# Designing a Helical Minibinder Against a DUF600 Domain

## The two sequences

The target was a DUF600 domain-containing protein from *Pedobacter*, possibly one domain of a longer chain. The binder was a 64-residue minibinder.

Target sequence: MNKEQFEEETQNIFTRMVELAFEFVNRNTVDIDGIYIFVSLENGYFFNVYYKVNGHYTEINNINKYAEEQFDLSMDRMFDMLDLGTEDAEALKEVFEKYDEEVPKSVKLYYHPKTESFEAKLGYDALFTGDAEKTAGSVFDDWLNELSEK

Starting binder sequence: DFEDFDFEDLFGGEDSPELEEVLRRNPGFAAFFAEFIKKNRGRMTRENLRYLLKQLFDNYKEQQ

Predicted starting complex, target first:
Amino acid sequence: MNKEQFEEETQNIFTRMVELAFEFVNRNTVDIDGIYIFVSLENGYFFNVYYKVNGHYTEINNINKYAEEQFDLSMDRMFDMLDLGTEDAEALKEVFEKYDEEVPKSVKLYYHPKTESFEAKLGYDALFTGDAEKTAGSVFDDWLNELSEK
Amino acid sequence: DFEDFDFEDLFGGEDSPELEEVLRRNPGFAAFFAEFIKKNRGRMTRENLRYLLKQLFDNYKEQQ
Repeated sequence: MNKEQFEEETQNIFTRMVELAFEFVNRNTVDIDGIYIFVSLENGYFFNVYYKVNGHYTEINNINKYAEEQFDLSMDRMFDMLDLGTEDAEALKEVFEKYDEEVPKSVKLYYHPKTESFEAKLGYDALFTGDAEKTAGSVFDDWLNELSEK
Repeated sequence: DFEDFDFEDLFGGEDSPELEEVLRRNPGFAAFFAEFIKKNRGRMTRENLRYLLKQLFDNYKEQQ
């Protein structure tokens, strides 16, 4: 019904997701070249993050391998980020439903701290439903290869 | 305490013995693991939850 309000509420959630991942790395703009967030709303909620650290695309677990700053990778910080990210994924679906907008199957967020550039890509095609060998996790794994090859 | 979790159902039995031993030896990690499952079981598929728990477990092993 209200397109402006829908767009504002979705942008607010995208901002929360990016801020969650950026706060995890202490808003570091020296080592952190990029933040890449994958959300799946296909058959449940999935939230996860890759970082580009001094030119290397990498999992959360490996950011200290490439960073000069040594980040706190304690279990409570990682649990909190993944938990809050999952809550944001649920909130995102609720916004689409609230405004009677078609809920995407997936969302990919691209944020580059050094340039403060942001992009969101929404996907409406099923990525793994009907494929016994794929899950949201395996799609997320494949995405790292796609990011790294480009 | 760890009897409240059906690890064989969650992991299909492949990583259960190693994970059970880690949880037994590390009550702090076990508490976070249990809380994450409790908060997210109704929100996630088993496959999604398994992925994230494996990710967290792999991080735990790397920190040892």

Every structure and every verdict on binding below was computed; none was measured in a laboratory.

## The target site

The site centred on a target helix with two characters. Met75, Met78, Phe79 and Leu82 offered a greasy surface, while Asp76, Asp83, Glu87 and Glu90 supplied negative charge. Around it lay Tyr45 and Phe46, the loop residues Asn61 and Leu73, and a second helix carrying Gly137, Phe140 and Asp141.

The binder met this surface with its third and fourth helices and the loop between them. Each variant below was compared with the incumbent, the best design so far, and replaced it only if it was predicted to bind better.

## Helix 4: Gln55 and Leu56

The first variant was Gln55→Pro, in the middle of the binder's helix 4. It was predicted to weaken binding greatly, so the starting design remained the incumbent. Gln55 had hydrogen-bonded to the target's Asn48; Pro55 made no lasting contact with the target. Proline fits poorly inside a helix, which probably hurt more than the loss of one hydrogen bond.

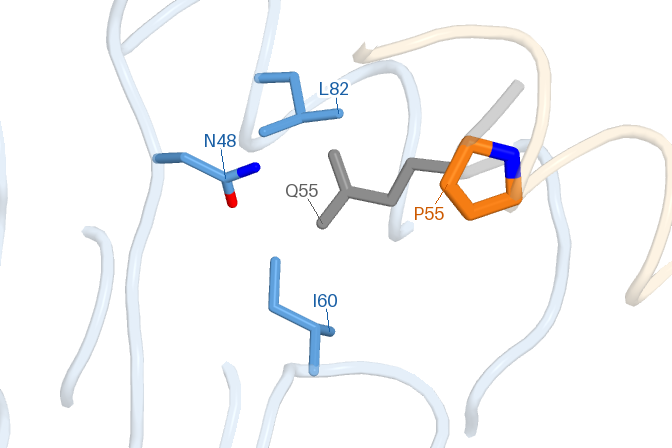
Close-up of Gln55→Pro, with the old side chain in gray, the new one in orange, and the target's Asn48, Ile60 and Leu82 in blue. In every panel, a dashed line is a polar contact in that particular model; some don't hold up in repeat predictions, and the text doesn't count them.

The next variant combined three substitutions on helix 4: Glu47→Tyr, Gln55→Tyr and Leu56→Val. Together they underperformed in silico by a wide margin, and the incumbent stood. Previously Glu47 had touched the target's Thr135, Gln55 had bonded to Asn48, and Leu56 had sat against Met75, Met78, Phe79 and Leu82. The model did not place the new side chains reliably, so the contacts cannot say which substitution did the harm.

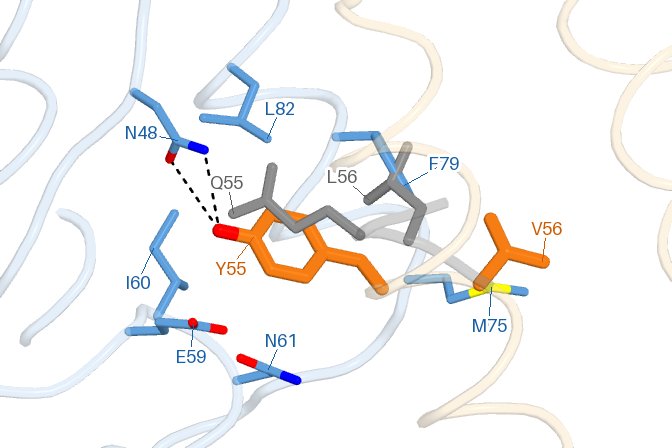
Close-up of Gln55→Tyr and Leu56→Val, with the target's Asn48, Glu59, Ile60, Asn61, Met75, Phe79 and Leu82.

Leu56→Lys then tested the same greasy contact point alone. This substitution was predicted to be strongly deleterious and was not kept. Leu56 had touched four apolar target residues; Lys56 kept only Met78 and Phe79. A likely reason is that a charged side chain is poorly suited to an apolar surface.

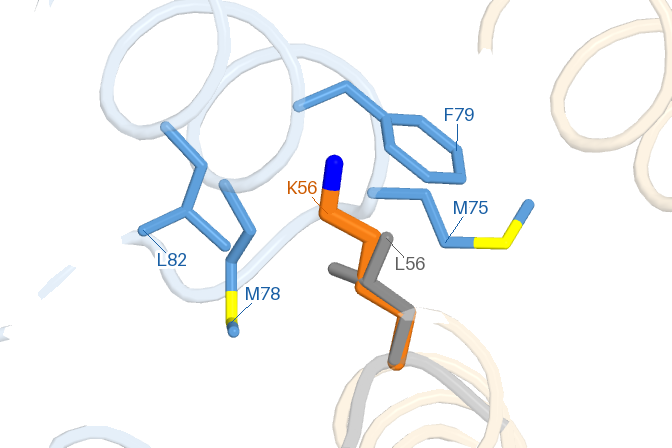
Close-up of Leu56→Lys, with the target's Met75, Met78, Phe79 and Leu82.

## The connecting loop: Arg43

Arg43→Lys lay in the loop between helices 3 and 4. It was predicted to be neutral, and the incumbent was retained. Arg43 had shared a backbone-to-backbone hydrogen bond with the target's Tyr45, touched Tyr45 and Thr86, and formed a salt bridge with Glu90. Lys43 kept the backbone bond and the salt bridge, plausibly because it carries the same positive charge.

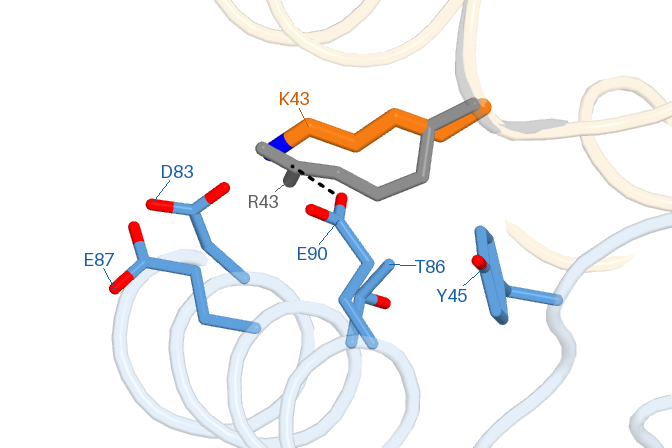
Close-up of Arg43→Lys, with the target's Tyr45, Asp83, Thr86, Glu87 and Glu90.

Arg43→Leu removed that charge altogether. Predicted binding was again essentially unchanged, and the incumbent stayed. Leu43 kept the backbone bond to the target's Tyr45 and the contacts with Tyr45 and Thr86, but lost the salt bridge with Glu90. That salt bridge therefore seems to have contributed little to the predicted outcome.

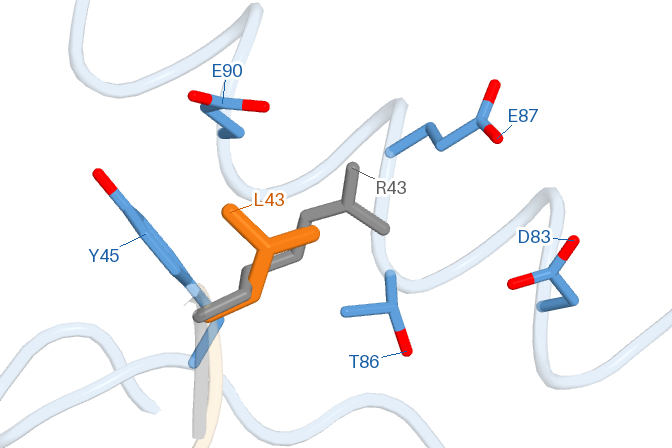
Close-up of Arg43→Leu, with the target's Tyr45, Asp83, Thr86, Glu87 and Glu90.

## Helix 4, from Asp48 to Tyr60

Gln55→Arg returned to the position where proline had been placed. It performed about as well as the incumbent in silico and was not carried forward. The hydrogen bond to the target's Asn48 disappeared; in its place, the arginine side chain formed salt bridges with the target's Glu59 and Asp141, while its backbone hydrogen-bonded to Asn61. The new charge pairs may simply have offset the lost bond.

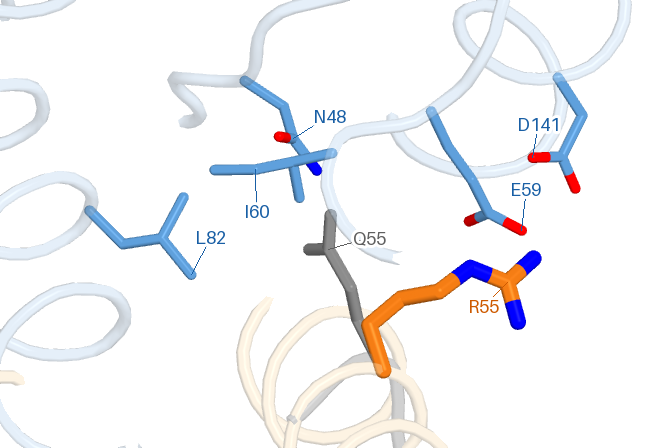
Close-up of Gln55→Arg, with the target's Asn48, Glu59, Ile60, Leu82 and Asp141.

Asn48→Asp changed a residue near the start of helix 4. It was predicted to strengthen binding and became the new incumbent. The Asn48 side chain had hydrogen-bonded to the backbone of the target's Tyr45 and touched Phe46. Asp48 kept Phe46, added Ala136, and hydrogen-bonded instead to the backbone of Ala136 and Gly137. Those two residues begin a target helix, an end that generally favors negative charge, which may explain the gain.

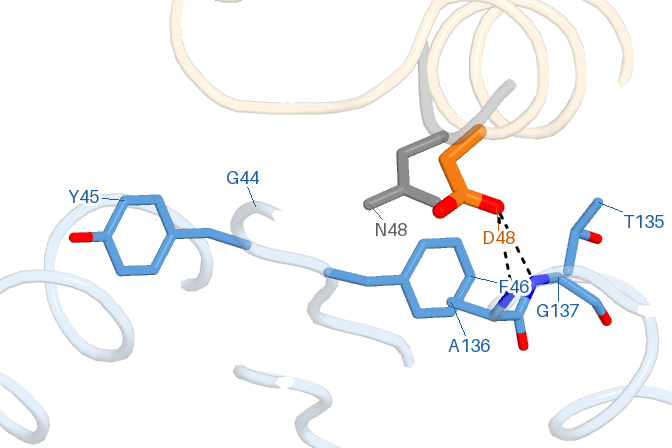
Close-up of Asn48→Asp, with the target's Gly44, Tyr45, Phe46, Thr135, Ala136 and Gly137.

Leu56→Ser was tested on this updated design. It was predicted to weaken binding severely, so the Asp48 design remained in place. Leu56 had rested against the target's Met75, Met78 and Leu82, whereas Ser56 touched only Phe79. Serine is small and polar, and probably covered too little of the apolar surface.

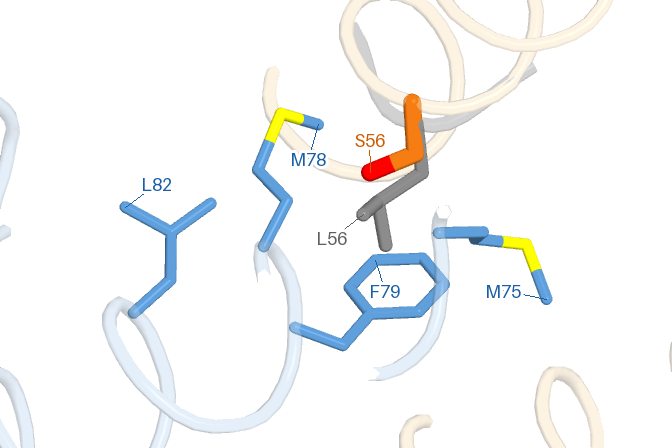
Close-up of Leu56→Ser, with the target's Met75, Met78, Phe79 and Leu82.

Tyr60→Phe, near the end of helix 4, removed one hydroxyl group. The substitution was predicted to be neutral and was not adopted. Both side chains lay against the target's Met75. This suggests that the aromatic ring, rather than the hydroxyl, was the useful part of Tyr60.

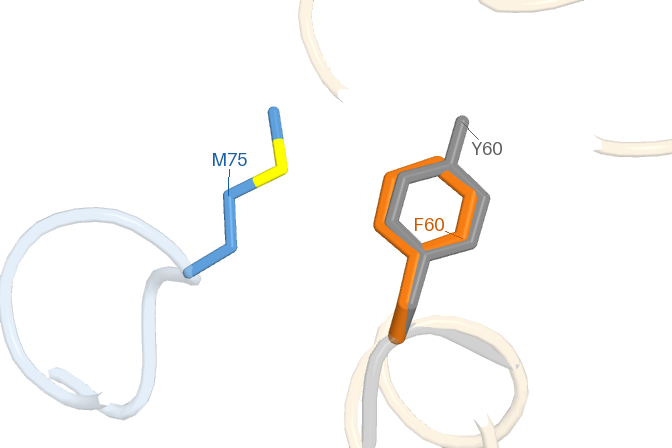
Close-up of Tyr60→Phe, with the target's Met75.

## Helix 3: Phe36 and Phe32

Phe36→Asn replaced an aromatic side chain on the binder's helix 3. It underperformed the incumbent in silico, a plain loss though not among the largest. Phe36 had touched the target's Phe79 and Leu82; Asn36 reached only Phe79. A smaller, polar side chain is probably a poor partner for these apolar residues.

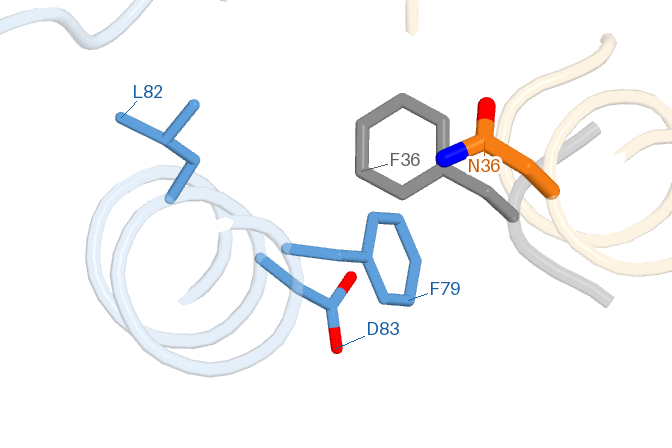
Close-up of Phe36→Asn, with the target's Phe79, Leu82 and Asp83.

Phe32→Arg exchanged another aromatic residue on the same helix for a charged one. This variant outperformed in silico and became the incumbent, now carrying Arg32 and Asp48. Phe32 had touched the target's Met75 and Asp76. Arg32 contacted Phe79 and formed salt bridges with Asp80 and Asp83. Opposite charges attract, so arginine probably suited this acidic stretch better than phenylalanine did.

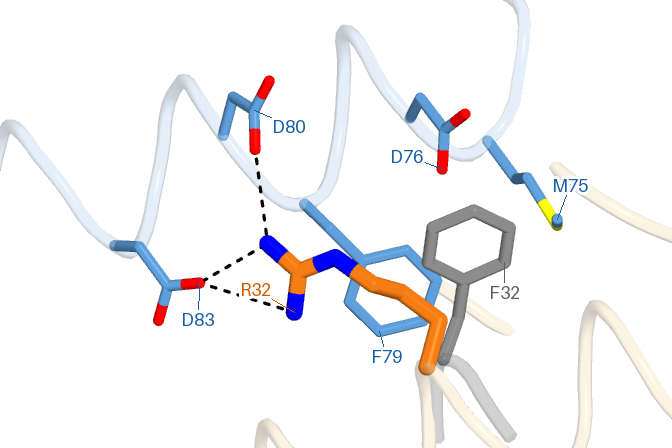
Close-up of Phe32→Arg, with the target's Met75, Asp76, Phe79, Asp80 and Asp83.

## Across both helices

The next variant joined Phe33→Tyr on helix 3 to Tyr51→Leu and Tyr60→Gln on helix 4. The combination was predicted to be strongly deleterious, and the incumbent was unchanged. Tyr33 still touched the target's Phe79, and Gln60 still touched Met75. Leu51 kept Gly137 but lost Phe46, Phe140 and both the contact and the hydrogen bond with Asp141. Position 51 lost the most contacts, yet the three substitutions were not separated, so the blame cannot be assigned.

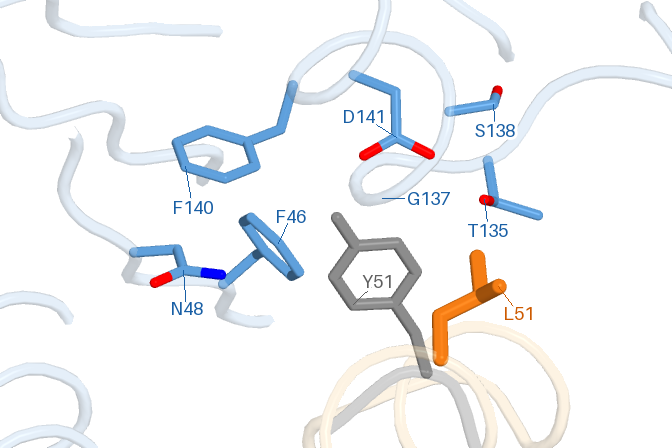
Close-up of Tyr51→Leu, with the target's Phe46, Asn48, Thr135, Gly137, Ser138, Phe140 and Asp141.

Asn59→Lys altered a polar residue on helix 4. Predicted binding weakened greatly, and the substitution was dropped. The Asn59 side chain had hydrogen-bonded to the backbone of the target's Leu73 and touched Asn61 and Met78. Lys59 kept only the contact with Asn61. The longer, charged side chain apparently could not replace what the compact amide had provided.

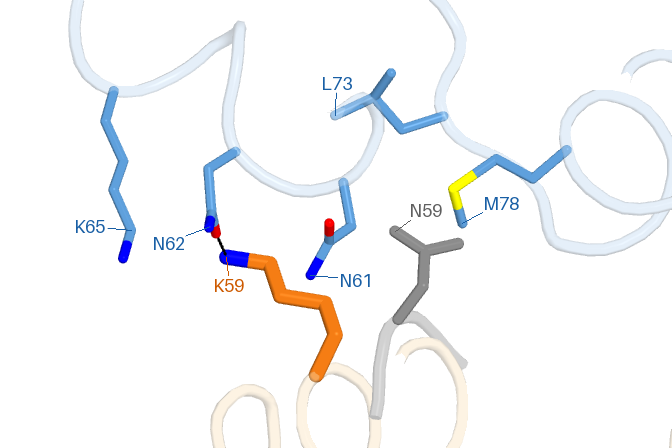
Close-up of Asn59→Lys, with the target's Asn61, Asn62, Lys65, Leu73 and Met78.

Another triple variant combined Phe29→Val and Phe36→Leu on helix 3 with Leu56→Tyr on helix 4. It was predicted to weaken binding clearly, and the incumbent held. Phe29 had touched the target's Met75 and Phe79, but Val29 made only a marginal contact with Met75. Leu36 kept Phe79 and lost Leu82 and Asp83. Tyr56 retained Met78, Phe79 and Leu82. Reduced apolar coverage from helix 3 may have contributed, but no single substitution can be held responsible.

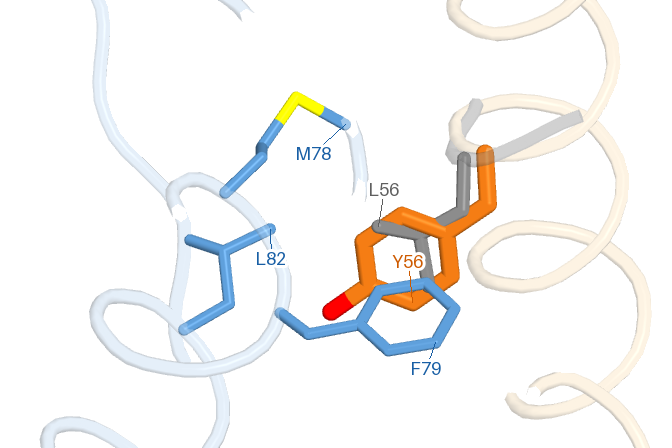
Close-up of Leu56→Tyr, with the target's Met78, Phe79 and Leu82.

Tyr60→Val took the ring away from position 60. It fell far behind the incumbent in silico and was not kept. Tyr60 had rested on the target's Met75, which Val60 scarcely reached. Valine is smaller and not aromatic, so it probably left this methionine poorly covered.

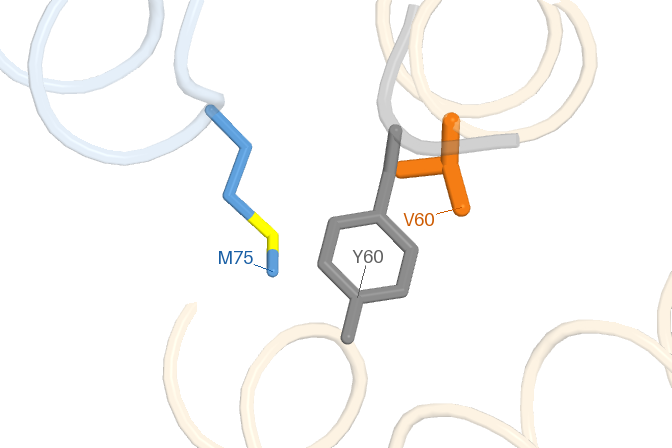
Close-up of Tyr60→Val, with the target's Met75.

## The loop and its neighbors

Gly42→Asp sat in the loop just before Arg43. The substitution was predicted to be neutral, leaving the incumbent as it was. Neither residue kept a steady contact with the target, which is consistent with the small effect.

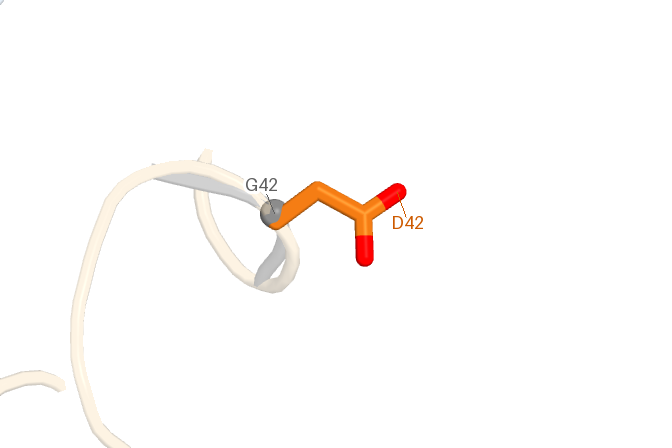
Close-up of Gly42→Asp, where no target residue is close enough to be drawn.

Tyr51→Met changed position 51 alone, on helix 4. Its predicted binding matched the incumbent's, and it was not carried forward. Tyr51 had touched the target's Phe46, Gly137, Phe140 and Asp141, with a hydrogen bond to Asp141. Met51 kept only Phe46 and Gly137. Methionine is also large and apolar, so those two contacts may have been enough to hold the prediction steady.

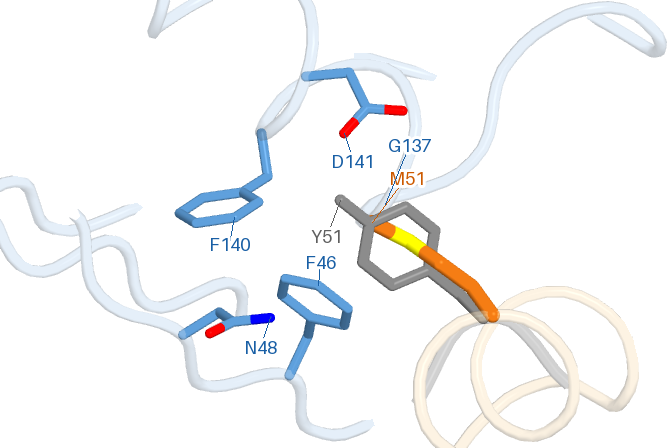
Close-up of Tyr51→Met, with the target's Phe46, Asn48, Gly137, Phe140 and Asp141.

One further variant combined Asn40→Trp at the end of helix 3 with Arg43→Lys and Thr45→Gly in the loop. It was predicted to strengthen binding, and all three substitutions were carried forward. Trp40 kept Asn40's hydrogen bond to the target's Asp83 and added contacts with Thr86, Glu87 and Glu90. Lys43 preserved the backbone bond to Tyr45 and the salt bridge with Glu90. Thr45 had made only a marginal contact with Asn43, and Gly45 made none that lasted. The larger surface of tryptophan is a plausible source of the gain, but it was never tested alone.

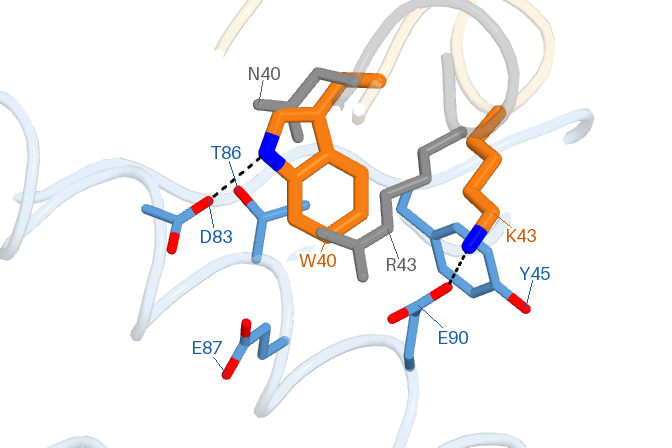
Close-up of Arg43→Lys and Asn40→Trp, with the target's Tyr45, Asp83, Thr86, Glu87 and Glu90.

## The final design

That last variant was the best overall. It carried Phe32→Arg, Asn40→Trp, Arg43→Lys, Thr45→Gly and Asn48→Asp, and was predicted to bind far better than the starting design. Its interface was modelled with confidence, though whether it binds in reality remains unknown.

Final binder sequence: DFEDFDFEDLFGGEDSPELEEVLRRNPGFAARFAEFIKKWRGKMGREDLRYLLKQLFDNYKEQQ

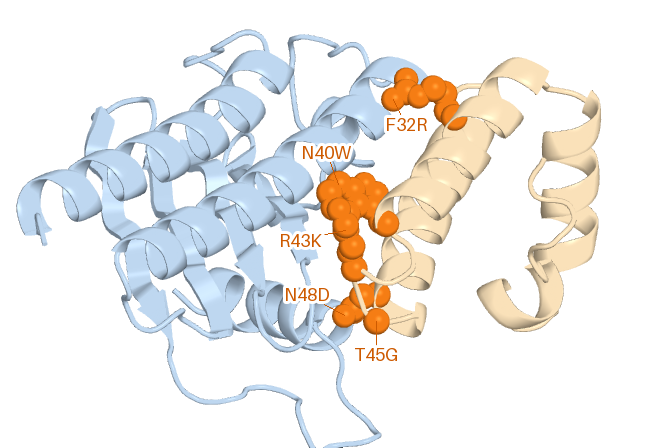
The whole final complex, with the target in pale blue, the binder in pale orange, and the side chains that differ from the start as orange spheres.

## What this target wants from a binder

The predictions favored apolar coverage of the target's Met75, Met78, Phe79 and Leu82. At position 56, leucine served well, while lysine and serine were each costly; tyrosine and valine appeared only in losing combinations. Position 60 favored an aromatic ring: phenylalanine matched tyrosine, but valine did not. Phenylalanine was preferred to asparagine at position 36, and leucine there remains unresolved.

Positive charge was predicted to help where it met the acidic helix, as Arg32 did. Position 43 was more forgiving, since lysine and leucine both matched arginine. Trp40 looks promising beside Thr86, Glu87 and Glu90, but its benefit cannot be separated from that of its two companions.

Polar positions needed specific partners. The predictions favored aspartate at 48, facing the backbone of Ala136 and Gly137, and asparagine over lysine at 59, near Leu73. Position 55 accepted glutamine or arginine, but not proline. Methionine was tolerated at 51, and aspartate at 42.

The clearest things to avoid, on these predictions, were a charged or small polar residue at 56, loss of the ring at 60, lysine at 59, and proline within helix 4.